# An antibody Fv against a Bacillota carrier domain

The binder covered a largely helical face of a carrier domain-containing protein from Bacillota. Along this face, a helix bearing small polar and hydrophobic side chains lay beside a stretch of methionine, proline and valine, with charged residues around the margins.

Target sequence: MERKEIIEKLIEFASLAFKVDASTLSEDTNLNELGTASMQRVSMTASIENEFDVMIPVARFGQFETISKLADYIEEEA

Starting Fv: VH: EVQLVESGGGLVQPGGSLRLSCAASGFTISNAQIHWVRQAPGKGLEWVAYILAPLNFRYYADSVKGRFTISADTSKNTAYLQMNSLRAEDTAVYYCARAELIELGPFEDIFVIDYWGQGTLVTVSS VL: DIQMTQSPSSLSASVGDRVTITCRASQSIDIALAWYQQKPGKAPKLLIYSADKLHSGVPSRFSGSRSGTDFTLTISSLQPEDFATYYCQQSLMKPWTFGQGTKVEIK

The two are predicted to dock like this:
């Protein structure tokens, strides 16, 4: 899967998990600033794991910070 | 009081199917992760599958992928494990369990299994 | 997958002894480690979560500690009711995995 497609999916997942308009998001958006509720992070990580068949521990989600860094991880692990 | 009660175990031939039920009380499964963990006779614990019921996300151990399906019926507060194409190595006591999300600090969320059912025995034998 | 290696596989001890069980993760699991007690014919029960936090109702003679990927369950003064098998379990990454268990027998 191309990086552009990965980023588009990650924006979609962040929009759904954090309940924000996807048009306000970019690969440089800091995900830790969108919301801090544990279920939002659980939802985001679960969506990524389901779509890309990679594992993202919810406890480590905050370490990625941005969609761009998540995409880097997904490309390396997929 | 949190309780989980498994049912549906029994004797089945290789290639057969069983559906296990996990009836929950004292909490709502629509807000929880439900896990299945099995223990073969005289052996240790092996994680099987989970469902995140609010989002219907599911994950399976490689040993059961394609043969087992976990599901939940929130109106009955019950989770299920549909086991198809059973093999002798699936013989075990099957426990359902609840995992709770523990927030230890900013961005530190850890799941822990805090309650287990009594287990139901599945025996796969000719 | 993350392997959890538990030692010893079994031990015998007298009432009042200090008992130590160790568990090593094959890679970092942060503090996402729990300890369970299981008696014959019964479901496991949670003792310790997050490596060192005592679950409600668990006697204070039980404690947990961590050094890197090495985790320890300690029973400071073994009691007759502590005869059981103990399991460690990581919950950082799916599939969640258990150690193979340590059977504690009372002399």
């Amino acid at each position: 899967m191309e990086r552009k497609e990965i980023i588009e999916k990650l924006i979609e997942f962040a929009s759904l998990a954090f309940k924000v308009d996807a048009s306000t998001l970019s690969e440089d958006t800091n995900l830790n600033e969108l919301g801090t509720a544990s279920m939002q992070r659980v939802s985001m990580t679960a969506s990524i794991e389901n779509e890309f068949d990679v594992m993202i521990p919810v406890a480590r989600f905050g370490q990625f910070e941005t969609i761009s860094k998540l995409a880097d991880y997904i490309e390396e692990e997929a | 009081e949190v309780q989980l009660v498994e049912s549906g175990g029994g004797l089945v031939q290789p290639g057969g199917s069983l559906r296990l039920s996990c009836a929950a009380s004292g909490f709502t499964i629509s807000n929880a992760q439900i896990h299945w963990v099995r223990q073969a006779p005289g052996k240790g614990l092996e994680w099987v599958a989970y469902i995140l019921a609010p989002l219907n996300f599911r994950y399976y151990a490689d040993s059961v992928k394609g043969r087992f399906t976990i599901s939940a019926d929130t109106s009955k507060n019950t989770a299920y494990l549909q086991m198809n194409s059973l093999r002798a190595e699936d013989t075990a006591v099957y426990y359902c369990a609840r995992a709770e999300l523990i927030e230890l600090g900013p961005f530190e969320d850890i799941f822990v299994i805090d309650y287990w059912g009594q287990g139901t025995l599945v025996t796969v034998s000719s | 997958d993350i392997q959890m290696t538990q030692s010893p596989s079994s031990l015998s001890a007298s009432v009042g002894d200090r008992v130590t069980i160790t568990c090593r993760a094959s890679q970092s699991i942060d503090i996402a480690l729990a300890w369970y007690q299981q008696k014959p014919g019964k479901a496991p029960k949670l003792l310790i979560y997050s490596a060192d936090k005592l679950h409600s109702g668990v006697p204070s003679r039980f404690s947990g500690s961590r050094s890197g990927t090495d985790f320890t369950l300690t029973i400071s003064s073994l009691q007759p009711e502590d005869f059981a098998t103990y399991y460690c379990q990581q919950s950082l990454m799916k599939p969640w995995t258990f150690g193979q268990g340590t059977k504690v027998e009372i002399k």

All structures here were computed, and each effect on binding was judged from those models, with nothing measured. HC and LC denote the antibody's heavy and light chains, and numbering is sequential along each chain rather than following an antibody scheme. Each variant was built on, and compared with, the working design, meaning the best one up to that point.

## The heavy-chain loops and the target helix

HC F57G was predicted to be harmless, leaving binding about where it had been. In CDR-H2, HC Phe57 had rested against target Ala46, Ser47 and Asn50, whereas glycine only grazed Asn50. HC Phe111 also lost its contact with target Val58. Since the whole ring could be removed at little cost, this patch probably contributed little. The starting Fv remained the working design.

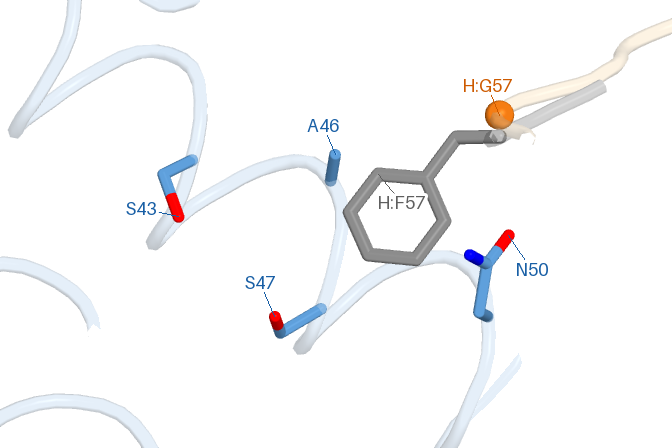
HC F57G beside target Ser43, Ala46, Ser47 and Asn50, with the old side chain in gray, the new one in orange and target residues in blue. Each close-up shows one of several predicted models, with close polar atoms joined by dashes; a bond that most other predictions lack is treated as absent in the text.

With HC F57Y/D109E and LC L92V, predicted binding was weaker, and the edits were dropped. The model could not place this variant reliably, so its new contacts were unknown. HC Asp109, in CDR-H3, had hydrogen-bonded to target Ser38, formed a salt bridge with Arg41 and leaned against Val58. Glutamate keeps the charge but carries it farther out, which might have disturbed that arrangement. However, the variant also added a hydroxyl to HC Phe57 and shortened LC Leu92, which had lain against target Pro57 and Arg60, so no single edit could be blamed.

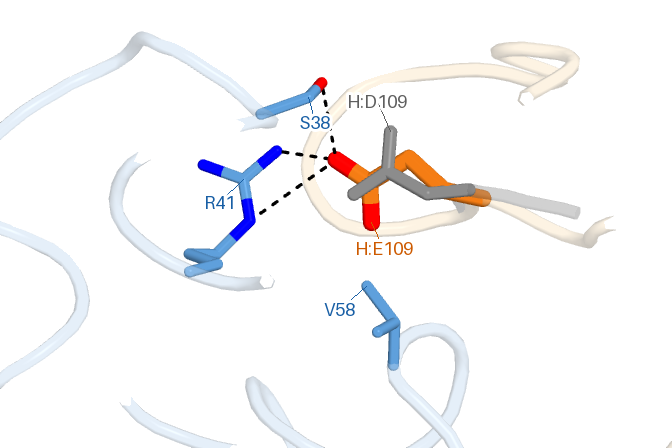
HC D109E with target Ser38, Arg41 and Val58.

HC L101V/D109G with LC L92I was expected to reduce affinity sharply and was not kept. Again, no dependable arrangement of the complex emerged. HC Leu101 had covered target Ser38 and Val42, and valine has less reach. Glycine removed the carboxylate with which HC Asp109 held target Ser38 and Arg41, while isoleucine moved the branch point of the LC side chain beside target Pro57. Any of these changes could have contributed.

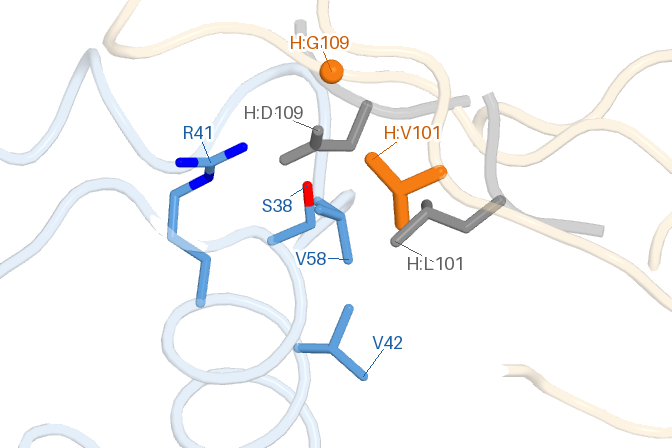
HC D109G and L101V with target Ser38, Arg41, Val42 and Val58.

## CDR-L3 and its heavy-chain neighbors

Computed binding stayed about level with HC V112T and LC K94P, so the working design was unchanged. Neither valine nor threonine at HC position 112 engaged the target consistently. In CDR-L3, LC Lys94 gave up its salt bridge to target Glu49, and the proline settled against target Met55 instead. The contact between HC Phe111 and target Val58 also disappeared. The salt bridge seemed replaceable, perhaps because the new nonpolar contact made up for it.

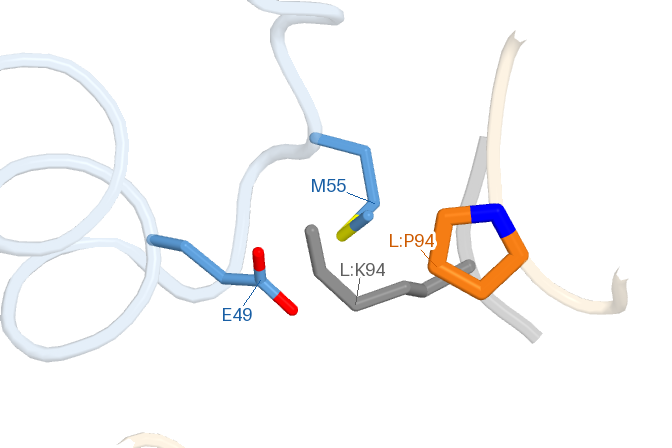
LC K94P with target Glu49 and Met55.

On its own, LC L92W was predicted to weaken binding and was set aside. Leucine had fitted against target Pro57 and Arg60, but the tryptophan variant yielded no trustworthy model of the complex. The large, rigid indole may have been too much for that space. Hydrophobic character alone was evidently not enough here.

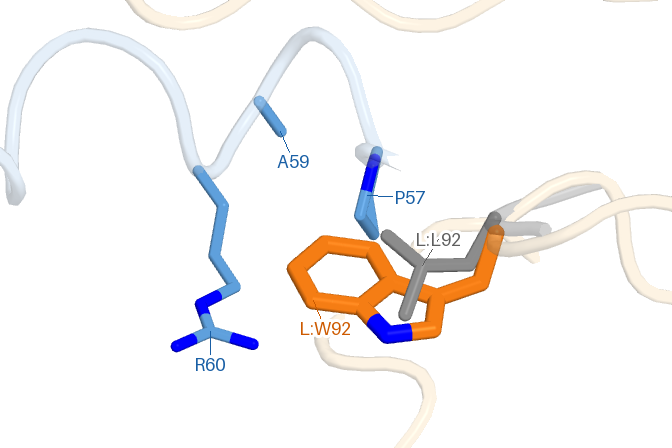
LC L92W with target Pro57, Ala59 and Arg60.

The combination of HC F57Y and LC S28V/L92Q was predicted to be harmful and was also left behind. Its position on the target was uncertain, leaving only the old contacts to reason from. LC Ser28, in CDR-L1, had hydrogen-bonded to target Arg60 through its backbone and side chain, and valine has no hydroxyl to offer. Glutamine put a polar amide where LC Leu92 had met target Pro57. The effect of tyrosine near target Ala46 could not be separated from these changes.

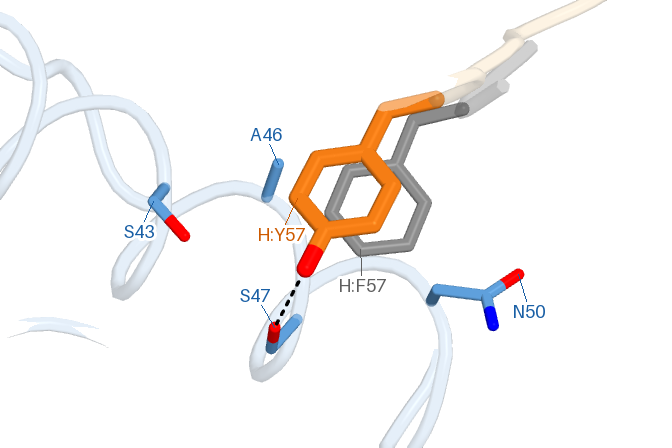
HC F57Y with target Ser43, Ala46, Ser47 and Asn50.

## The nonpolar surface around target Val42 and Pro57

Predicted binding was much weaker with HC L52K, which was discarded. HC Leu52 in CDR-H2 had made only glancing contact with target Met39, Val42 and Ala46, yet with lysine the model no longer settled on a reliable complex. A likely explanation was the cost of putting a charge among nonpolar side chains with no acidic partner. A residue that makes little contact can still be sensitive to chemistry.

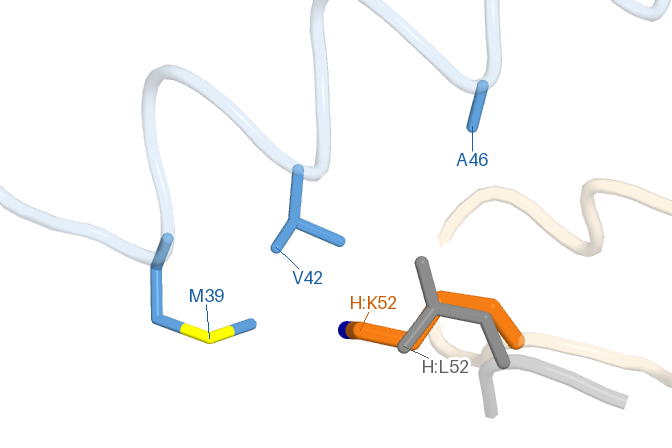
HC L52K with target Met39, Val42 and Ala46.

HC F111W was expected to enhance affinity, and this variant became the working design. The phenylalanine in CDR-H3 had contacted target Val42 and Val58, while tryptophan kept only Val42. The broader ring may have covered that valine more fully or supported its own loop better, but the contacts themselves did not explain the gain.

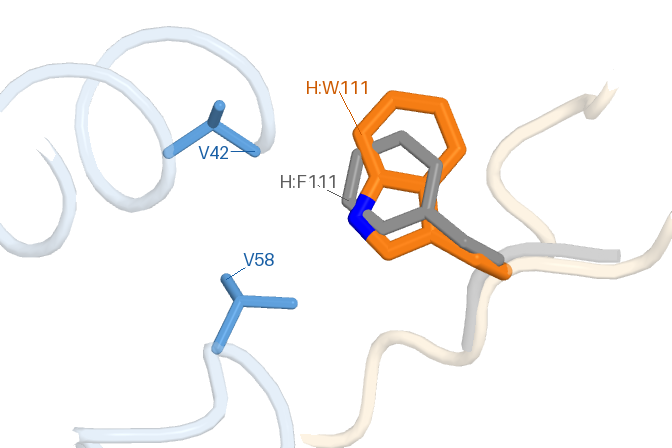
HC F111W with target Val42 and Val58.

Computed binding went down steeply with LC L92G, and leucine was retained. Glycine removed the side chain that had met target Pro57 and Arg60, and no credible placement of the antibody was found. The edit may have both left a gap and loosened CDR-L3. Taken with the tryptophan result, it suggested that this site needed a side chain of about leucine's size and shape.

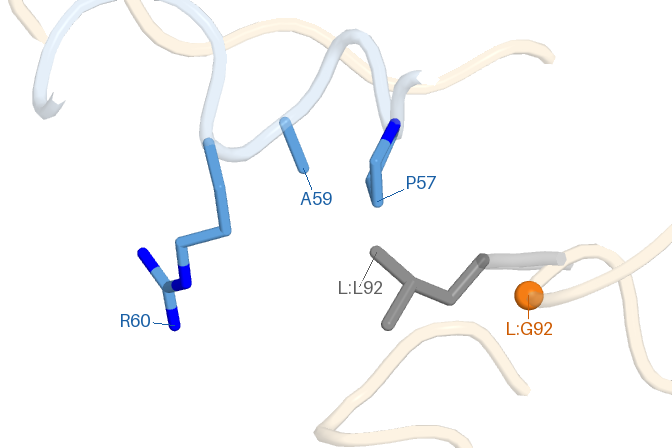
LC L92G with target Pro57, Ala59 and Arg60.

## The tip of CDR-H3 and the edge near target Arg60

HC G105E/E108V was predicted to strengthen binding greatly, and both edits were carried forward. Neither position had made lasting contact with the target. HC Glu105 still made none, and HC Val108 just brushed target Ala59. Elsewhere, HC Pro54 and Leu101 gained contact with target Met39, and HC Asp109 sat more closely against target Ser38. The hydrogen bond from HC Glu103 to target Ser38 was lost, as was the one from the LC Ser28 backbone to target Arg60. The pair may have helped by reshaping CDR-H3 so that neighboring residues fitted better, though neither edit was tested alone.

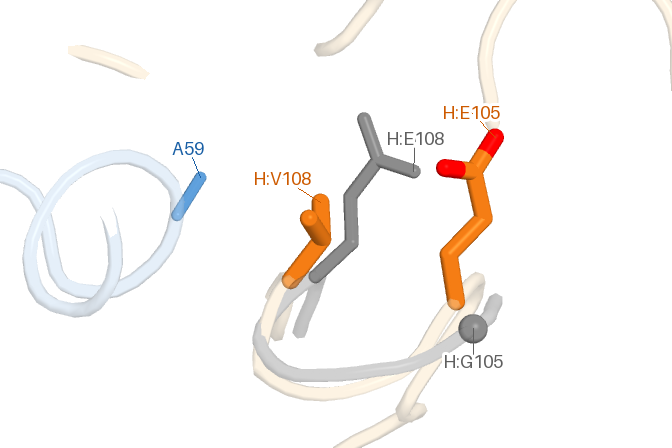
HC E108V and G105E, with target Ala59.

LC S28Y/L92D was predicted to be very harmful and was not adopted. Tyrosine, like the serine before it, only skimmed target Arg60. LC Asp92 kept the contact with target Pro57 and formed a salt bridge with Arg60, but the existing bridge from LC Asp30 to that arginine vanished. The variant thus traded one ion pair for another while placing a charge beside a nonpolar proline, which may account for the loss. The tyrosine's share was unknown.

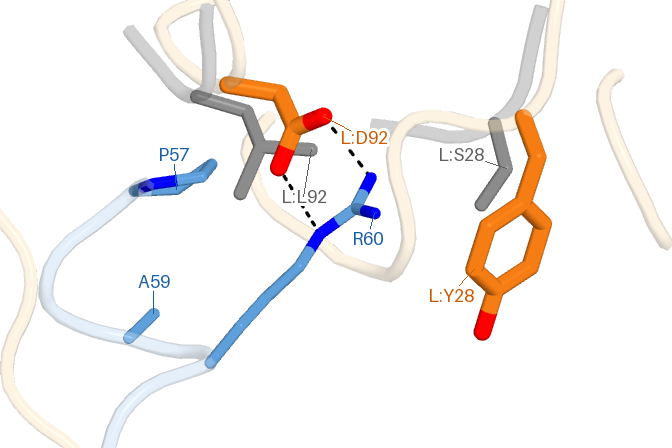
LC L92D and S28Y with target Pro57, Ala59 and Arg60.

HC F107Y with LC D30P made predicted binding far weaker, and the working design stood. HC Phe107 had lain against target Asn32 and Arg41. Tyrosine stayed on Asn32 and added a hydrogen bond to its backbone, but lost Arg41. Proline could not replace the salt bridge from LC Asp30 to target Arg60, and HC Phe57 also came away from target Asn50. Loss of the salt bridge was a plausible cause, although the edits were not separated.

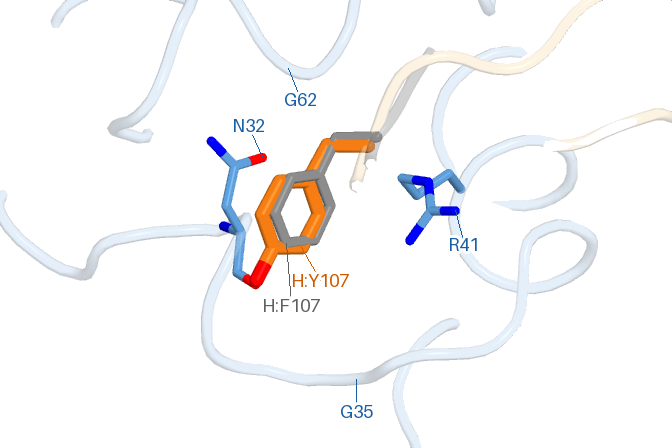
HC F107Y with target Asn32, Gly35, Arg41 and Gly62.

## CDR-H2, CDR-L1 and the rim of the site

Computed binding went up with HC F57L and LC I31S/A32V, and all three edits entered the working design. HC Leu57 kept the phenylalanine's contact with target Ala46 but not with Asn50, consistent with the earlier sign that the ring was dispensable. LC position 31 stayed clear of the target, while LC Val32 lightly touched target Ala59. The LC Ser28 backbone regained its hydrogen bond to target Arg60, and LC Leu92 again lay against that arginine. Better seating of the light chain might explain the gain, but no one edit could take the credit.

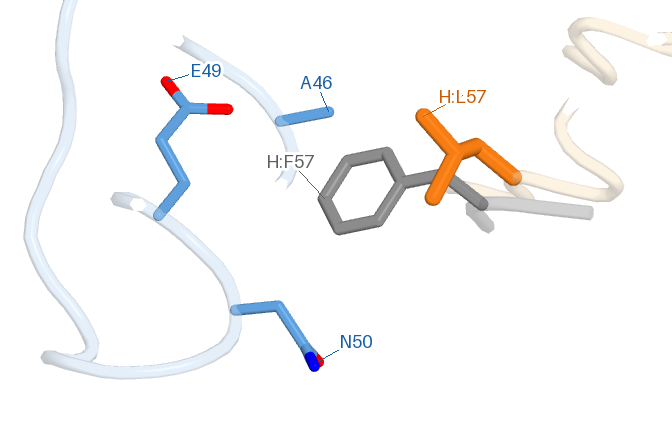
HC F57L with target Ala46, Glu49 and Asn50.

A large drop in affinity was expected for HC F107Y with LC D30H/L92V, so these edits went no further. HC Tyr107 again hydrogen-bonded to the backbone of target Asn32, this time also reaching Arg41. LC His30 lost the salt bridge to target Arg60 and only grazed Val58 and Ala59. LC Val92 exchanged leucine's contacts with target Pro57 and Arg60 for a main-chain hydrogen bond to Val58.

The antibody also moved on the target. HC Asp109 gained target Val42 but lost Val58 and its main-chain bond to Ala59, and HC Trp111 took over target Met39 from HC Leu52. The new hydrogen bonds apparently could not offset the disruption around target Arg60.

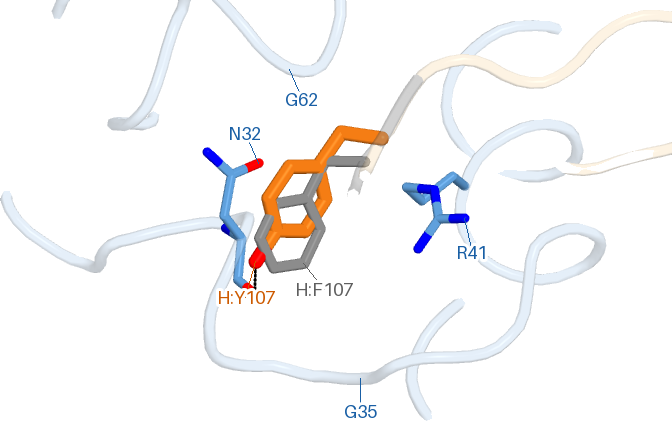
HC F107Y with target Asn32, Gly35, Arg41 and Gly62.

LC S28Q left predicted binding essentially unchanged, and serine stayed. Glutamine made the same backbone hydrogen bond to target Arg60. A bond made by the main chain need not depend on the side chain, which probably explained the tolerance.

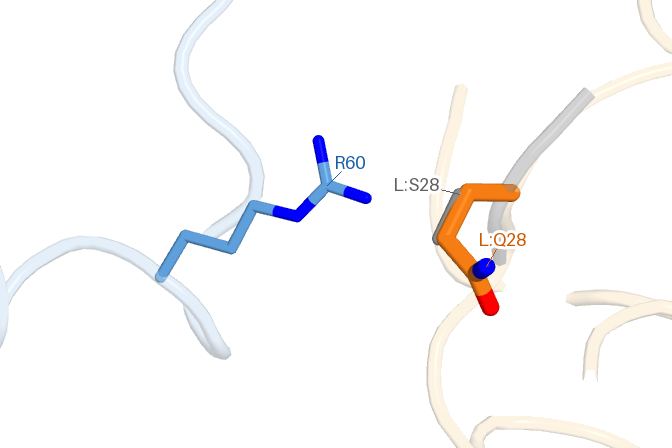
LC S28Q with target Arg60.

## CDR-H3 beside target Val58 and Ala59

HC V108I was predicted to be harmless but offered no advantage, so valine was kept. Isoleucine brushed target Ala59 just as valine had, and its extra carbon found no new partner. The backbone hydrogen bond from LC Ser28 to target Arg60 dropped out without evident cost.

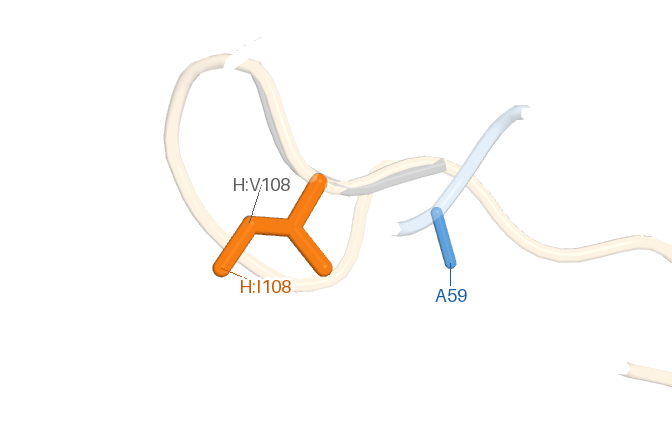
HC V108I with target Ala59.

HC D109G/W111L with LC M93N was predicted to weaken binding severely and was rejected. HC Gly109 preserved the main-chain bond to target Ala59 but lost all of aspartate's contacts with Ser38, Arg41 and Val58. HC Leu111 touched target Val58 in place of Val42, and LC Asn93 kept target Met55 but let go of Pro57.

Around them, HC Leu52 reached target Val42, HC Leu57 reached Asn50, and HC Leu101 swapped Met39 for Val58, while LC Ser28 lost its backbone bond to Arg60. These rearrangements seemed a poor substitute for the lost polar network and nonpolar cover, though the damage could not be divided among the edits.

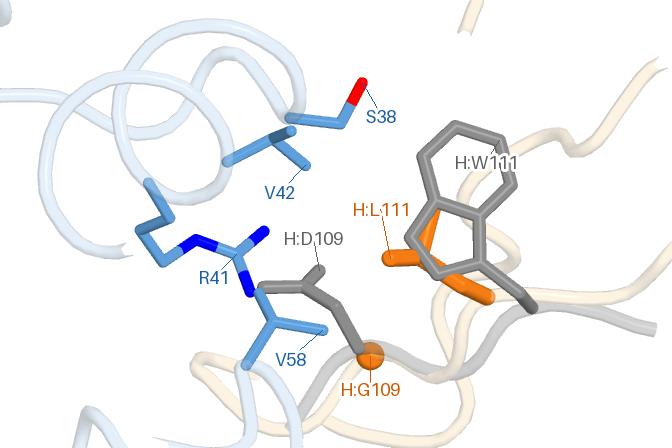
HC D109G and W111L with target Ser38, Arg41, Val42 and Val58.

## The resulting design and what the target favors

The best design carried HC F57L/G105E/E108V/F111W and LC I31S/A32V. Its predicted binding was far stronger than that of the starting Fv, and its interface was modelled with confidence.

Final Fv: VH: EVQLVESGGGLVQPGGSLRLSCAASGFTISNAQIHWVRQAPGKGLEWVAYILAPLNLRYYADSVKGRFTISADTSKNTAYLQMNSLRAEDTAVYYCARAELIELEPFVDIWVIDYWGQGTLVTVSS VL: DIQMTQSPSSLSASVGDRVTITCRASQSIDSVLAWYQQKPGKAPKLLIYSADKLHSGVPSRFSGSRSGTDFTLTISSLQPEDFATYYCQQSLMKPWTFGQGTKVEIK

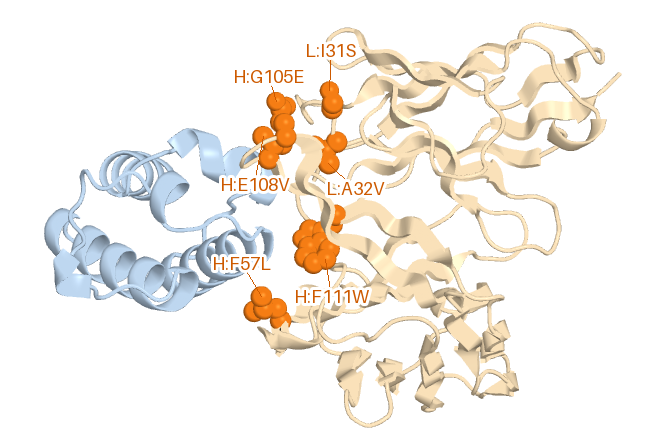
The whole final complex, with the target in pale blue, the binder in pale orange and the side chains that differ from the start as orange spheres.

The predictions favored nonpolar cover over target Met39 and Val42, supplied by HC Leu52, Leu101 and Trp111, with tryptophan preferred to phenylalanine. On the adjoining stretch, they favored LC Leu92 against target Pro57 and Arg60, with LC Met93 covering Met55 and Pro57. They also favored an acidic partner for each arginine: HC Asp109, joined by Glu103, for target Arg41, and LC Asp30 for Arg60. Every variant that replaced either aspartate fared worse, although each carried other edits too.

HC Glu105 and Val108 were favored as a pair despite little direct contact. There was more latitude at HC position 57, at LC position 94, and for a similar side chain at HC 108 or a polar one at LC 28. The predictions argued against lysine at HC 52, against much larger or smaller residues at LC 92, and against gaining a new polar contact at the expense of the established ones around target Arg60.